# Minibinder edits against an HTH LytTR-type domain-containing protein

The target was an HTH LytTR-type domain-containing protein from Lactiplantibacillus.

Target sequence: MKVRVVTDKNSTEPRLTLTIPEDFPQREQLVAALAKISLTPATLPVSQHGQAVALPLTAIMFIEATGHNVAVHTPDAVYRASDSLTAIATTLPTNFQRVSKSAVVNVQRVYSLTKTLTGNLLAFQQSPKQLYVSRRYYRPLKLILEQKESSL

Starting binder sequence: MVDELIERFSKAMGPEAARFARRNRKKFERILEENPGKSVESDDVNAAAFRLYREYLERKRGLY

Here is the predicted structure of the unmutated complex.
Amino acid sequence: MKVRVVTDKNSTEPRLTLTIPEDFPQREQLVAALAKISLTPATLPVSQHGQAVALPLTAIMFIEATGHNVAVHTPDAVYRASDSLTAIATTLPTNFQRVSKSAVVNVQRVYSLTKTLTGNLLAFQQSPKQLYVSRRYYRPLKLILEQKESSL
Amino acid sequence: MVDELIERFSKAMGPEAARFARRNRKKFERILEENPGKSVESDDVNAAAFRLYREYLERKRGLY
Repeated sequence: MKVRVVTDKNSTEPRLTLTIPEDFPQREQLVAALAKISLTPATLPVSQHGQAVALPLTAIMFIEATGHNVAVHTPDAVYRASDSLTAIATTLPTNFQRVSKSAVVNVQRVYSLTKTLTGNLLAFQQSPKQLYVSRRYYRPLKLILEQKESSL
Repeated sequence: MVDELIERFSKAMGPEAARFARRNRKKFERILEENPGKSVESDDVNAAAFRLYREYLERKRGLY
């Protein structure tokens, strides 16, 4: 499928035009898939100091479970989620990747992956926070990060 | 067993982490108690140690 992007100085809203053969058998399936695209940022329901917050997914650096608590980290704050990490992970887009039994990272926020004697640490853009990566998850994550670096 | 964990952690993370580990020996002992049967080389133990230190750094920097 070819994708063409046209910019228009006078447009105030993005517009998607679908051009398909008149009797395209997957028309309804394709339209349903496109209808799921949202330009409103997806959010994760969290809380901080007892206040409910709809946290944009783009703000999330990583999510980490310790015992029964699930902490959601941004560059300068920590929030609490009520669902299990596994449940949350099934709802997240593919830029979120598991890095251990207890953690999921937003690869778009990652600055680097560094080896240490105890394991592998992720560093993030514009934050001193770091995240441990277990050996089991290292190779899939490294491959994804290398593809990201190549596109920069 | 805790001395080995602290030594490995200190070598991996540097002098500030070494000072943190010495001051917080009981917290590192708790990590081992909460992970029975795990070696000091296991991801479970090392992830917990790193998480403990990260929380200290985050508080020290006033990021939270």

All structures and outcomes described here came from computation, and no affinity was measured.

## Helix 4 and the loop before it

When the binder's glutamate 41 was changed to alanine, binding was predicted to weaken relative to the starting design. Glu41 lay in a loop and only grazed the target's Arg135, and the candidate could not be placed on the target with confidence. So marginal a contact did not explain the loss. The starting design remained the incumbent.

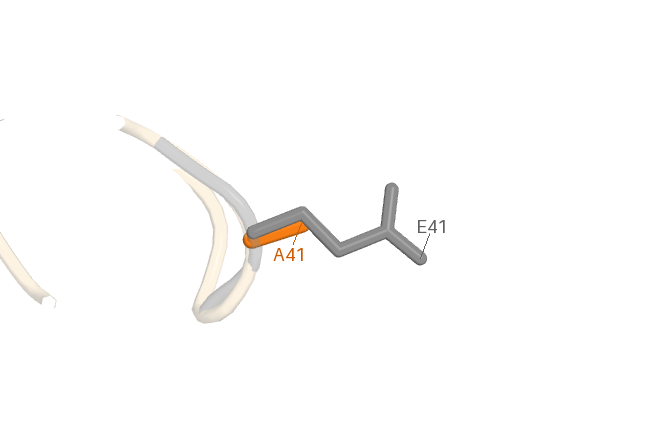
Glutamate 41 to alanine, overlaid on the earlier pose, with the old side chain gray and the new one orange; target residues, blue in the close-ups, are too distant to appear here. These views use one predicted model apiece and draw its polar contacts as dashes; only those that persist from model to model count as bonds in the text.

The arginine 61 to methionine candidate's predicted affinity was about the same as the incumbent's. Arg61, in helix 4, had rested against the target's Pro128, a contact that needs no charge and that methionine might also supply. The candidate's pose was too uncertain to confirm this, and the edit was not kept.

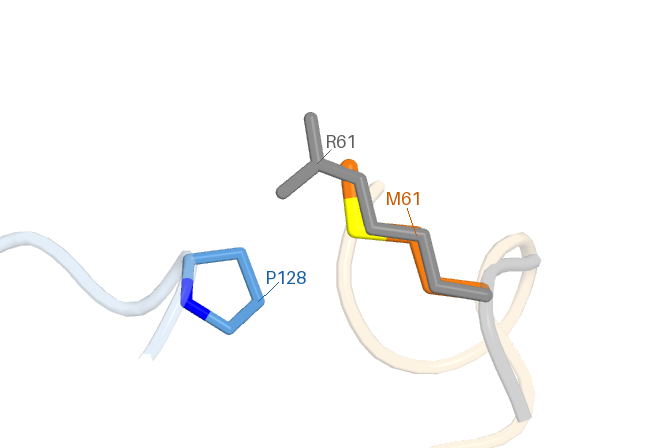
Arginine 61 to methionine, with target Pro128.

Given the edit of phenylalanine 50 to arginine, the candidate was expected to fall short of the incumbent. Phe50, also in helix 4, had lain against the target's Leu121, Gln130, Leu131 and Tyr132. No reliable pose emerged for the candidate, but this largely nonpolar patch was probably a poor place to bury a charge.

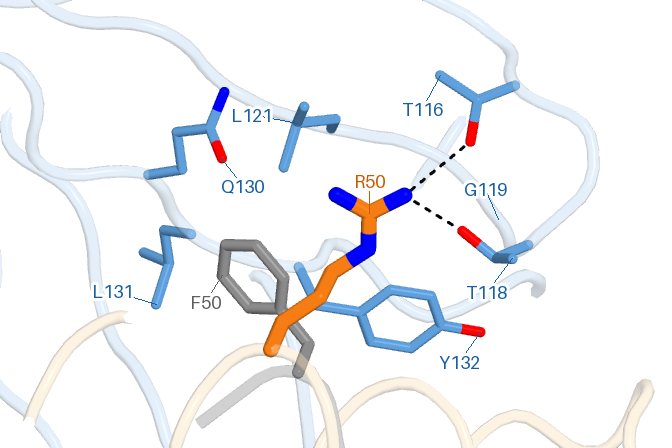
Phenylalanine 50 to arginine, with target residues including Leu121, Gln130, Leu131 and Tyr132.

With glutamate 58 changed to aspartate, binding was predicted to improve. In helix 4, Glu58 had leaned on the target's Lys129, whereas Asp58 only brushed the target's His73, Val78 and Lys129. The edit kept a negative charge near the lysine on a shorter side chain, but the contacts did not account for the gain. This candidate became the incumbent.

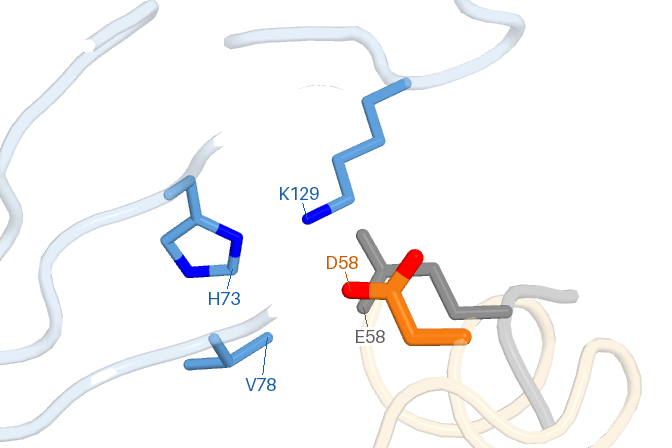
Glutamate 58 to aspartate, with target His73, Val78 and Lys129.

The arginine 51 to asparagine candidate's computed affinity fell sharply. From helix 4, Arg51 had contacted the target's Glu64 and Thr66 and formed a salt bridge with Glu64. Asparagine is shorter and neutral, so it presumably could not replace that pairing, and the candidate's position on the target was left unresolved.

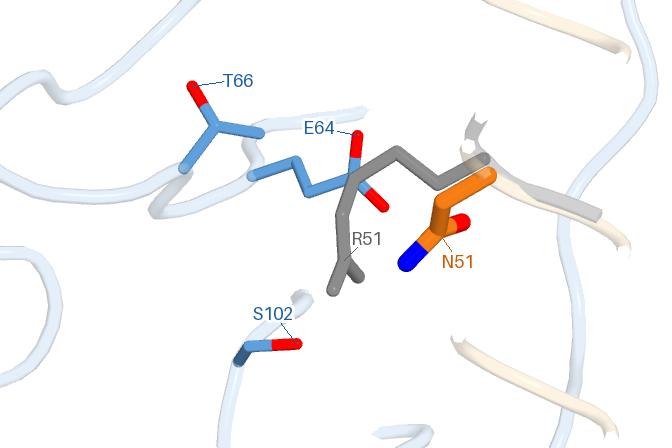
Arginine 51 to asparagine, with target Glu64, Thr66 and Ser102.

## Helix 1 and the polar face of helix 4

Given the edit of arginine 8 to tyrosine, the candidate was expected to bind less well than the incumbent. Arg8, in helix 1, had only skimmed the target's Leu117 and Thr118. Tyr8 settled against Thr118, and the binder's Asp58 and Leu63 both gained contact with the target's Lys129. These added contacts left the decline unexplained, and Arg8 was retained.

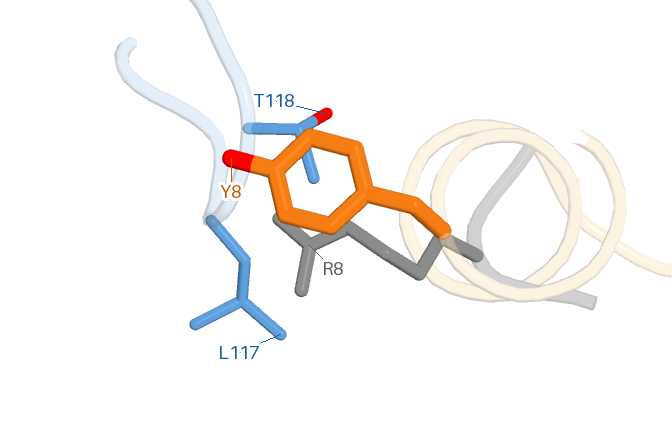
Arginine 8 to tyrosine, with target Leu117 and Thr118.

When aspartate 43 was changed to glutamine, binding was predicted to weaken greatly. Asp43, in helix 4, had fitted against the target's Tyr132, Ser134 and Arg135. It hydrogen-bonded to Tyr132 and to the Arg135 backbone, and formed a salt bridge with the Arg135 side chain. The candidate had no dependable pose, but a longer, uncharged amide was unlikely to reproduce this network.

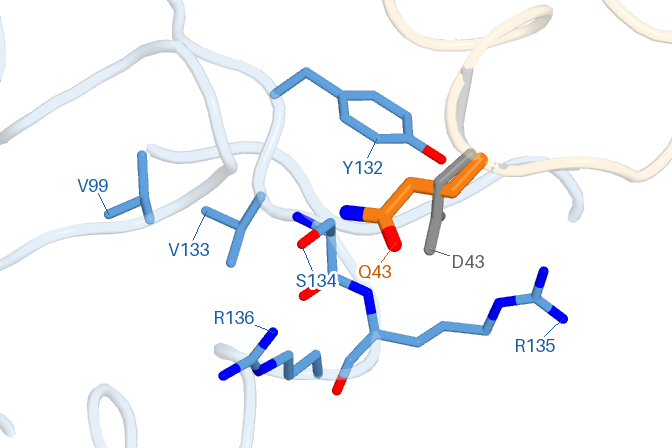
Aspartate 43 to glutamine, overlaid on the earlier pose, with target residues including Tyr132, Ser134 and Arg135.

The aspartate 58 to tyrosine candidate's modelled affinity decreased. In place of the light contacts of Asp58, Tyr58 lay against the target's Lys129 and hydrogen-bonded to the backbone of Gln130. Contact with the target's Pro128 passed from the binder's Arg61 to its Leu63. Losing the negative charge near Lys129 may have cost more than the ring's contacts returned.

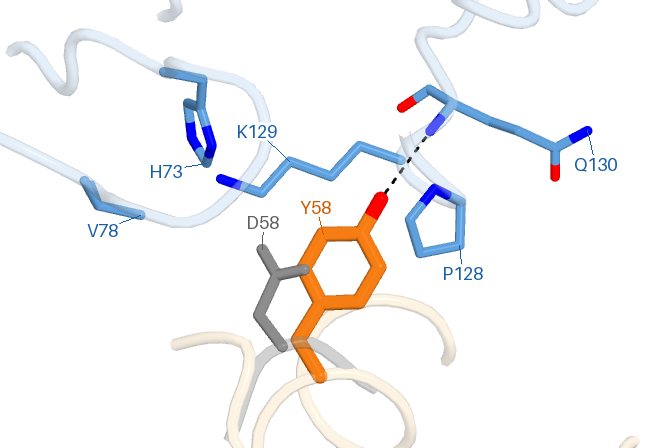
Aspartate 58 to tyrosine, with target His73, Val78, Pro128, Lys129 and Gln130.

Given the edit of alanine 47 to glutamate, the candidate was expected to surpass the incumbent. Ala47, in helix 4, had touched the target's Tyr132. Glu47 preserved that contact and reached the target's Ser100 to form a hydrogen bond. It also came close to the like-charged Glu64 of the target, but the new bond apparently outweighed any repulsion. The new incumbent carried Glu47 and Asp58.

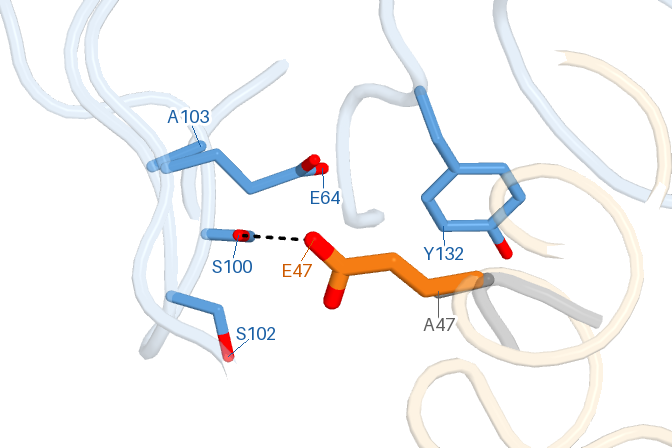
Alanine 47 to glutamate, with target Glu64, Ser100, Ser102, Ala103 and Tyr132.

With aspartate 58 changed to alanine, binding was predicted to weaken. Asp58 had made glancing contact with the target's His73 and Lys129. Ala58 made no lasting contact, although the binder's Tyr64 now met both of those residues. As both a large and a small neutral replacement had fared worse, the charge at position 58 seemed to matter.

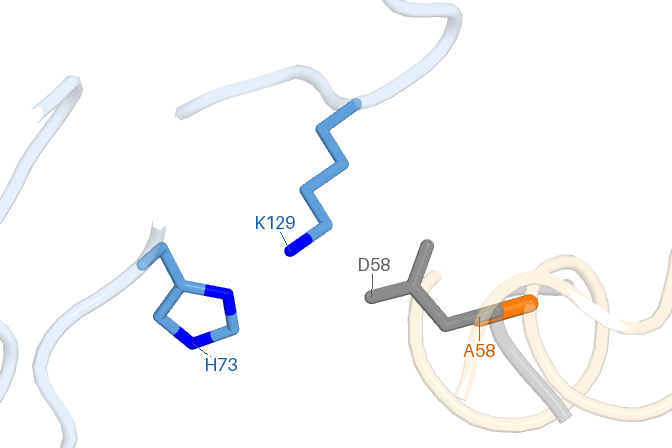
Aspartate 58 to alanine, with target His73 and Lys129.

The arginine 51 to histidine candidate's predicted affinity was lower than the incumbent's. His51 hydrogen-bonded to the target's Glu64 and touched Thr66, but the salt bridge from Arg51 to Glu64 was gone. Histidine is mostly uncharged at neutral pH, and its hydrogen bond appeared to be only a partial substitute. Together with the asparagine result, this suggested that a long, positive side chain suited the site.

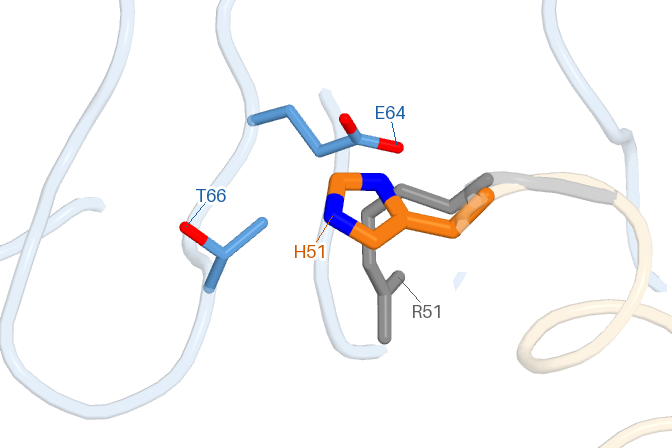
Arginine 51 to histidine, with target Glu64 and Thr66.

## The binder surface facing target Arg135 and Glu64

Given the edit of glutamate 41 to aspartate, the candidate was expected to roughly equal the incumbent. By this stage the binder's Glu41 was hydrogen-bonded through its backbone to the target's Arg135, and Asp41 made the same bond. A main-chain interaction would be largely indifferent to side-chain length. The incumbent was unchanged.

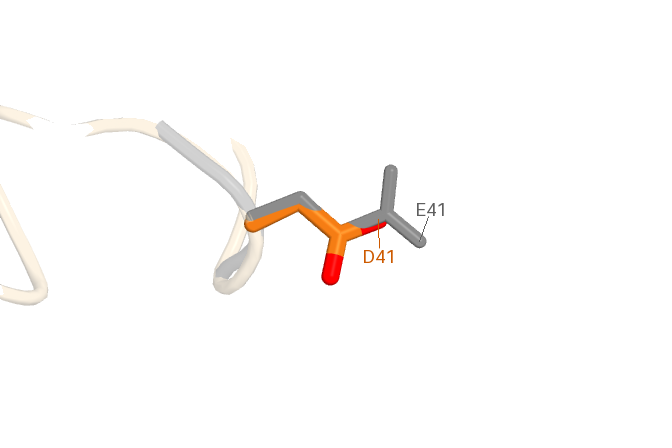
Glutamate 41 to aspartate, with no target residue near enough to be drawn.

When glutamate 41 was instead changed to glutamine, binding was predicted to stay about the same. Gln41 also kept the backbone hydrogen bond to the target's Arg135, so the negative charge appeared dispensable. The earlier loss with alanine might have reflected a preference for a polar residue in this loop, although it was seen in a different background. Glu41 stayed.

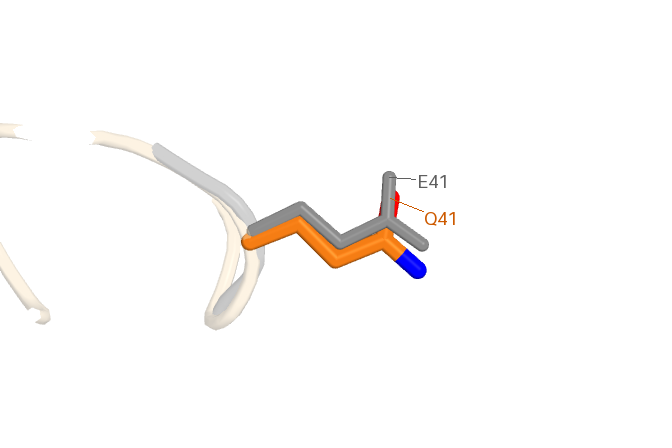
Glutamate 41 to glutamine, with no target residue within drawing range.

The aspartate 43 to serine candidate's computed affinity dropped steeply. Serine can form hydrogen bonds, but it lacks the carboxylate with which Asp43 had paired with the target's Arg135, and it offers less surface to Tyr132 and Ser134. The candidate could not be positioned reliably. With glutamine faring similarly, polarity alone seemed insufficient here.

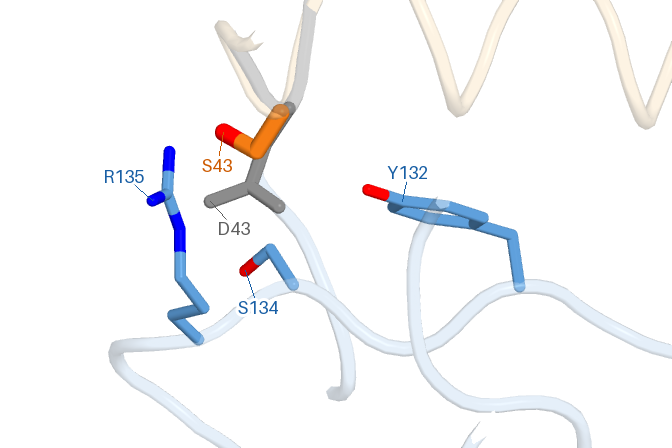
Aspartate 43 to serine, overlaid on the earlier pose, with target Tyr132, Ser134 and Arg135.

Given the edit of arginine 54 to leucine, the candidate was expected to fall far short of the incumbent. Arg54, in helix 4, had lain against the target's Phe62, formed a salt bridge with Glu64 and hydrogen-bonded to the Gln130 backbone. The candidate's binding mode was uncertain. Leucine might have suited the aromatic ring, but it could supply neither polar interaction.

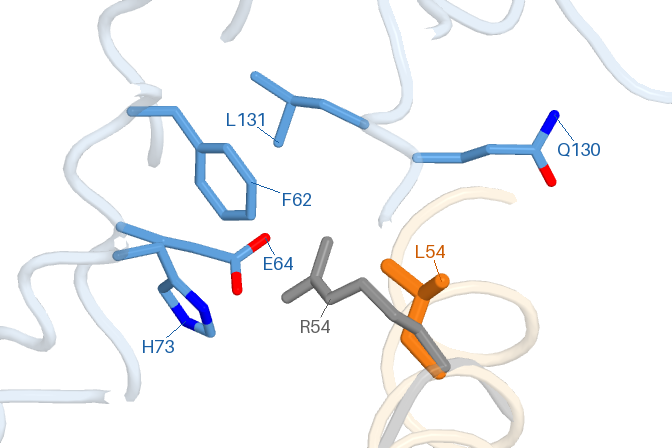
Arginine 54 to leucine, overlaid on the earlier pose, with target residues including Phe62, Glu64 and Gln130.

## The binder surface facing target Leu121 and Gln130

With alanine 12 changed to leucine, binding was predicted to improve. Ala12, in helix 1, had touched the target's Leu117 and Thr118, while Leu12 reached Thr116, Thr118 and Leu121. The larger nonpolar side chain probably covered this surface more fully. Elsewhere, the binder's Arg8 gained contact with the target's Thr118, and its Arg61 hydrogen-bonded to the backbone of the target's Pro75. Leu12 joined Glu47 and Asp58 in the incumbent.

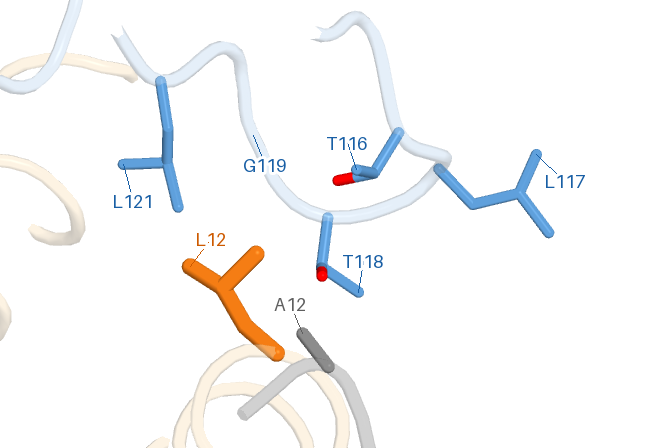
Alanine 12 to leucine, with target Thr116, Leu117, Thr118, Gly119 and Leu121.

The arginine 54 to lysine candidate's modelled affinity decreased greatly, and no trustworthy pose was found. Lysine kept the positive charge, so charge alone was apparently not enough. Arginine's broad, flat guanidinium group can donate hydrogen bonds in several directions, which probably let it engage the target's Glu64 and Gln130 backbone at once while the side chain lay beside Phe62.

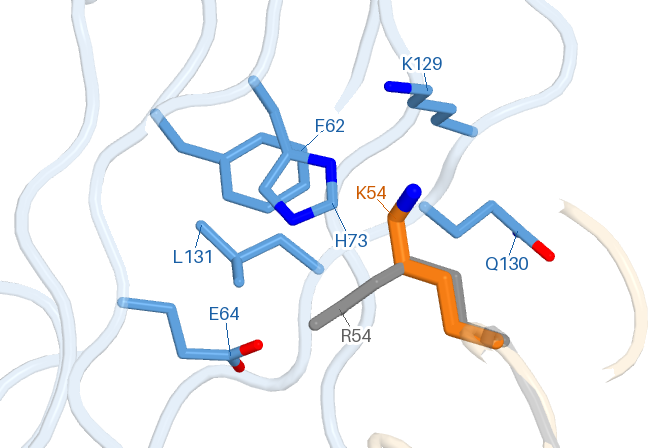
Arginine 54 to lysine, overlaid on the earlier pose, with target residues including Phe62, Glu64 and Gln130.

Given the edit of phenylalanine 50 to valine, the candidate was expected to surpass the incumbent by a wide margin. Val50 kept the contacts with the target's Leu121 and Tyr132 but gave up those with Gln130 and Leu131, and the binder's Leu12 lost contact with the target's Thr116. Meanwhile, the target's Lys129 gained a contact from the binder's Arg54 and a salt bridge from its Asp58. The smaller nonpolar residue may have let helix 4 seat more favorably. This candidate became the incumbent.

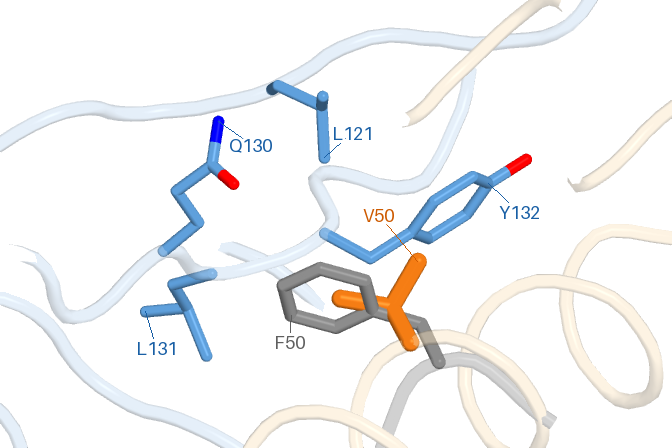
Phenylalanine 50 to valine, with target Leu121, Gln130, Leu131 and Tyr132.

When valine 50 was changed to tyrosine, binding was predicted to weaken greatly. Tyr50 still touched the target's Leu121 but no longer Tyr132, and the binder's Leu12 lost its contacts with the target's Gly119, Leu121 and Tyr132. The bulky ring probably crowded a patch shared by the binder's helices 1 and 4. Val50 was retained.

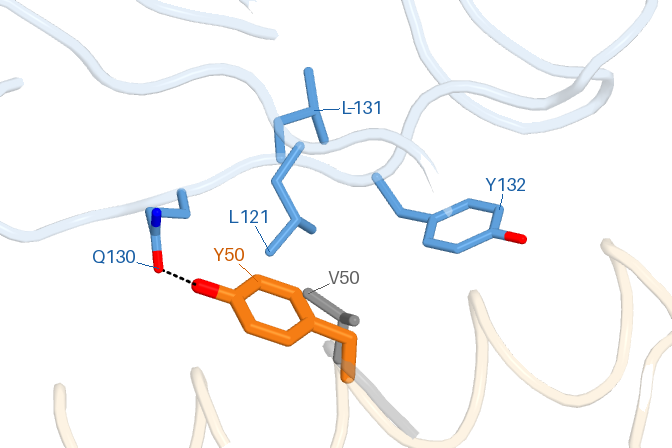
Valine 50 to tyrosine, with target Leu121, Gln130, Leu131 and Tyr132.

## The whole interface

The best design combined alanine 12 to leucine, alanine 47 to glutamate, phenylalanine 50 to valine and glutamate 58 to aspartate. It was predicted to bind far better than the starting design, and its interface was modelled with confidence.

Final binder sequence: MVDELIERFSKLMGPEAARFARRNRKKFERILEENPGKSVESDDVNEAAVRLYREYLDRKRGLY

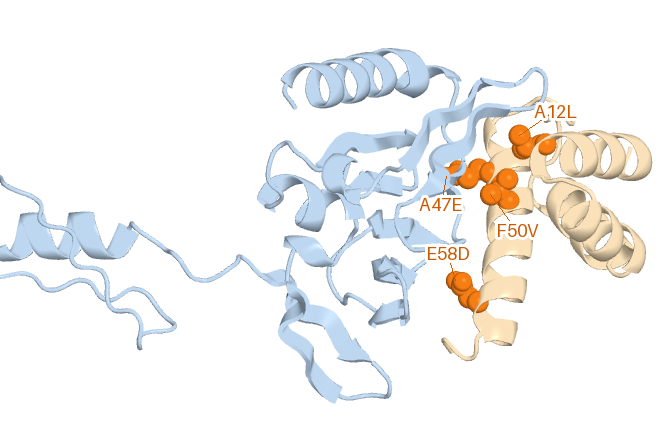
The final complex, with the target in pale blue, the binder in pale orange and the side chains that differ from the start as orange spheres.

The predictions favored a binder anchored by charged residues in helix 4: Asp43 against the target's Tyr132 and Arg135, Arg51 against its Glu64, and Arg54 spanning its Phe62, Glu64 and Gln130 backbone. Every replacement tried at these positions lowered predicted binding, even lysine at 54. The binder's Glu47, bonded to the target's Ser100, and its Asp58, paired with the target's Lys129, were favored in support.

At the nonpolar patch around the target's Leu121 and Tyr132, the predictions favored aliphatic side chains of matched size, with leucine at binder position 12 and the smaller valine at 50. Binder position 41 tolerated the polar residues tried, and 61 appeared to tolerate methionine, though with an uncertain pose. The predictions argued against an aromatic ring or arginine at 50, neutral replacements at 43, 51, 54 and 58, alanine at 41 and tyrosine at 8.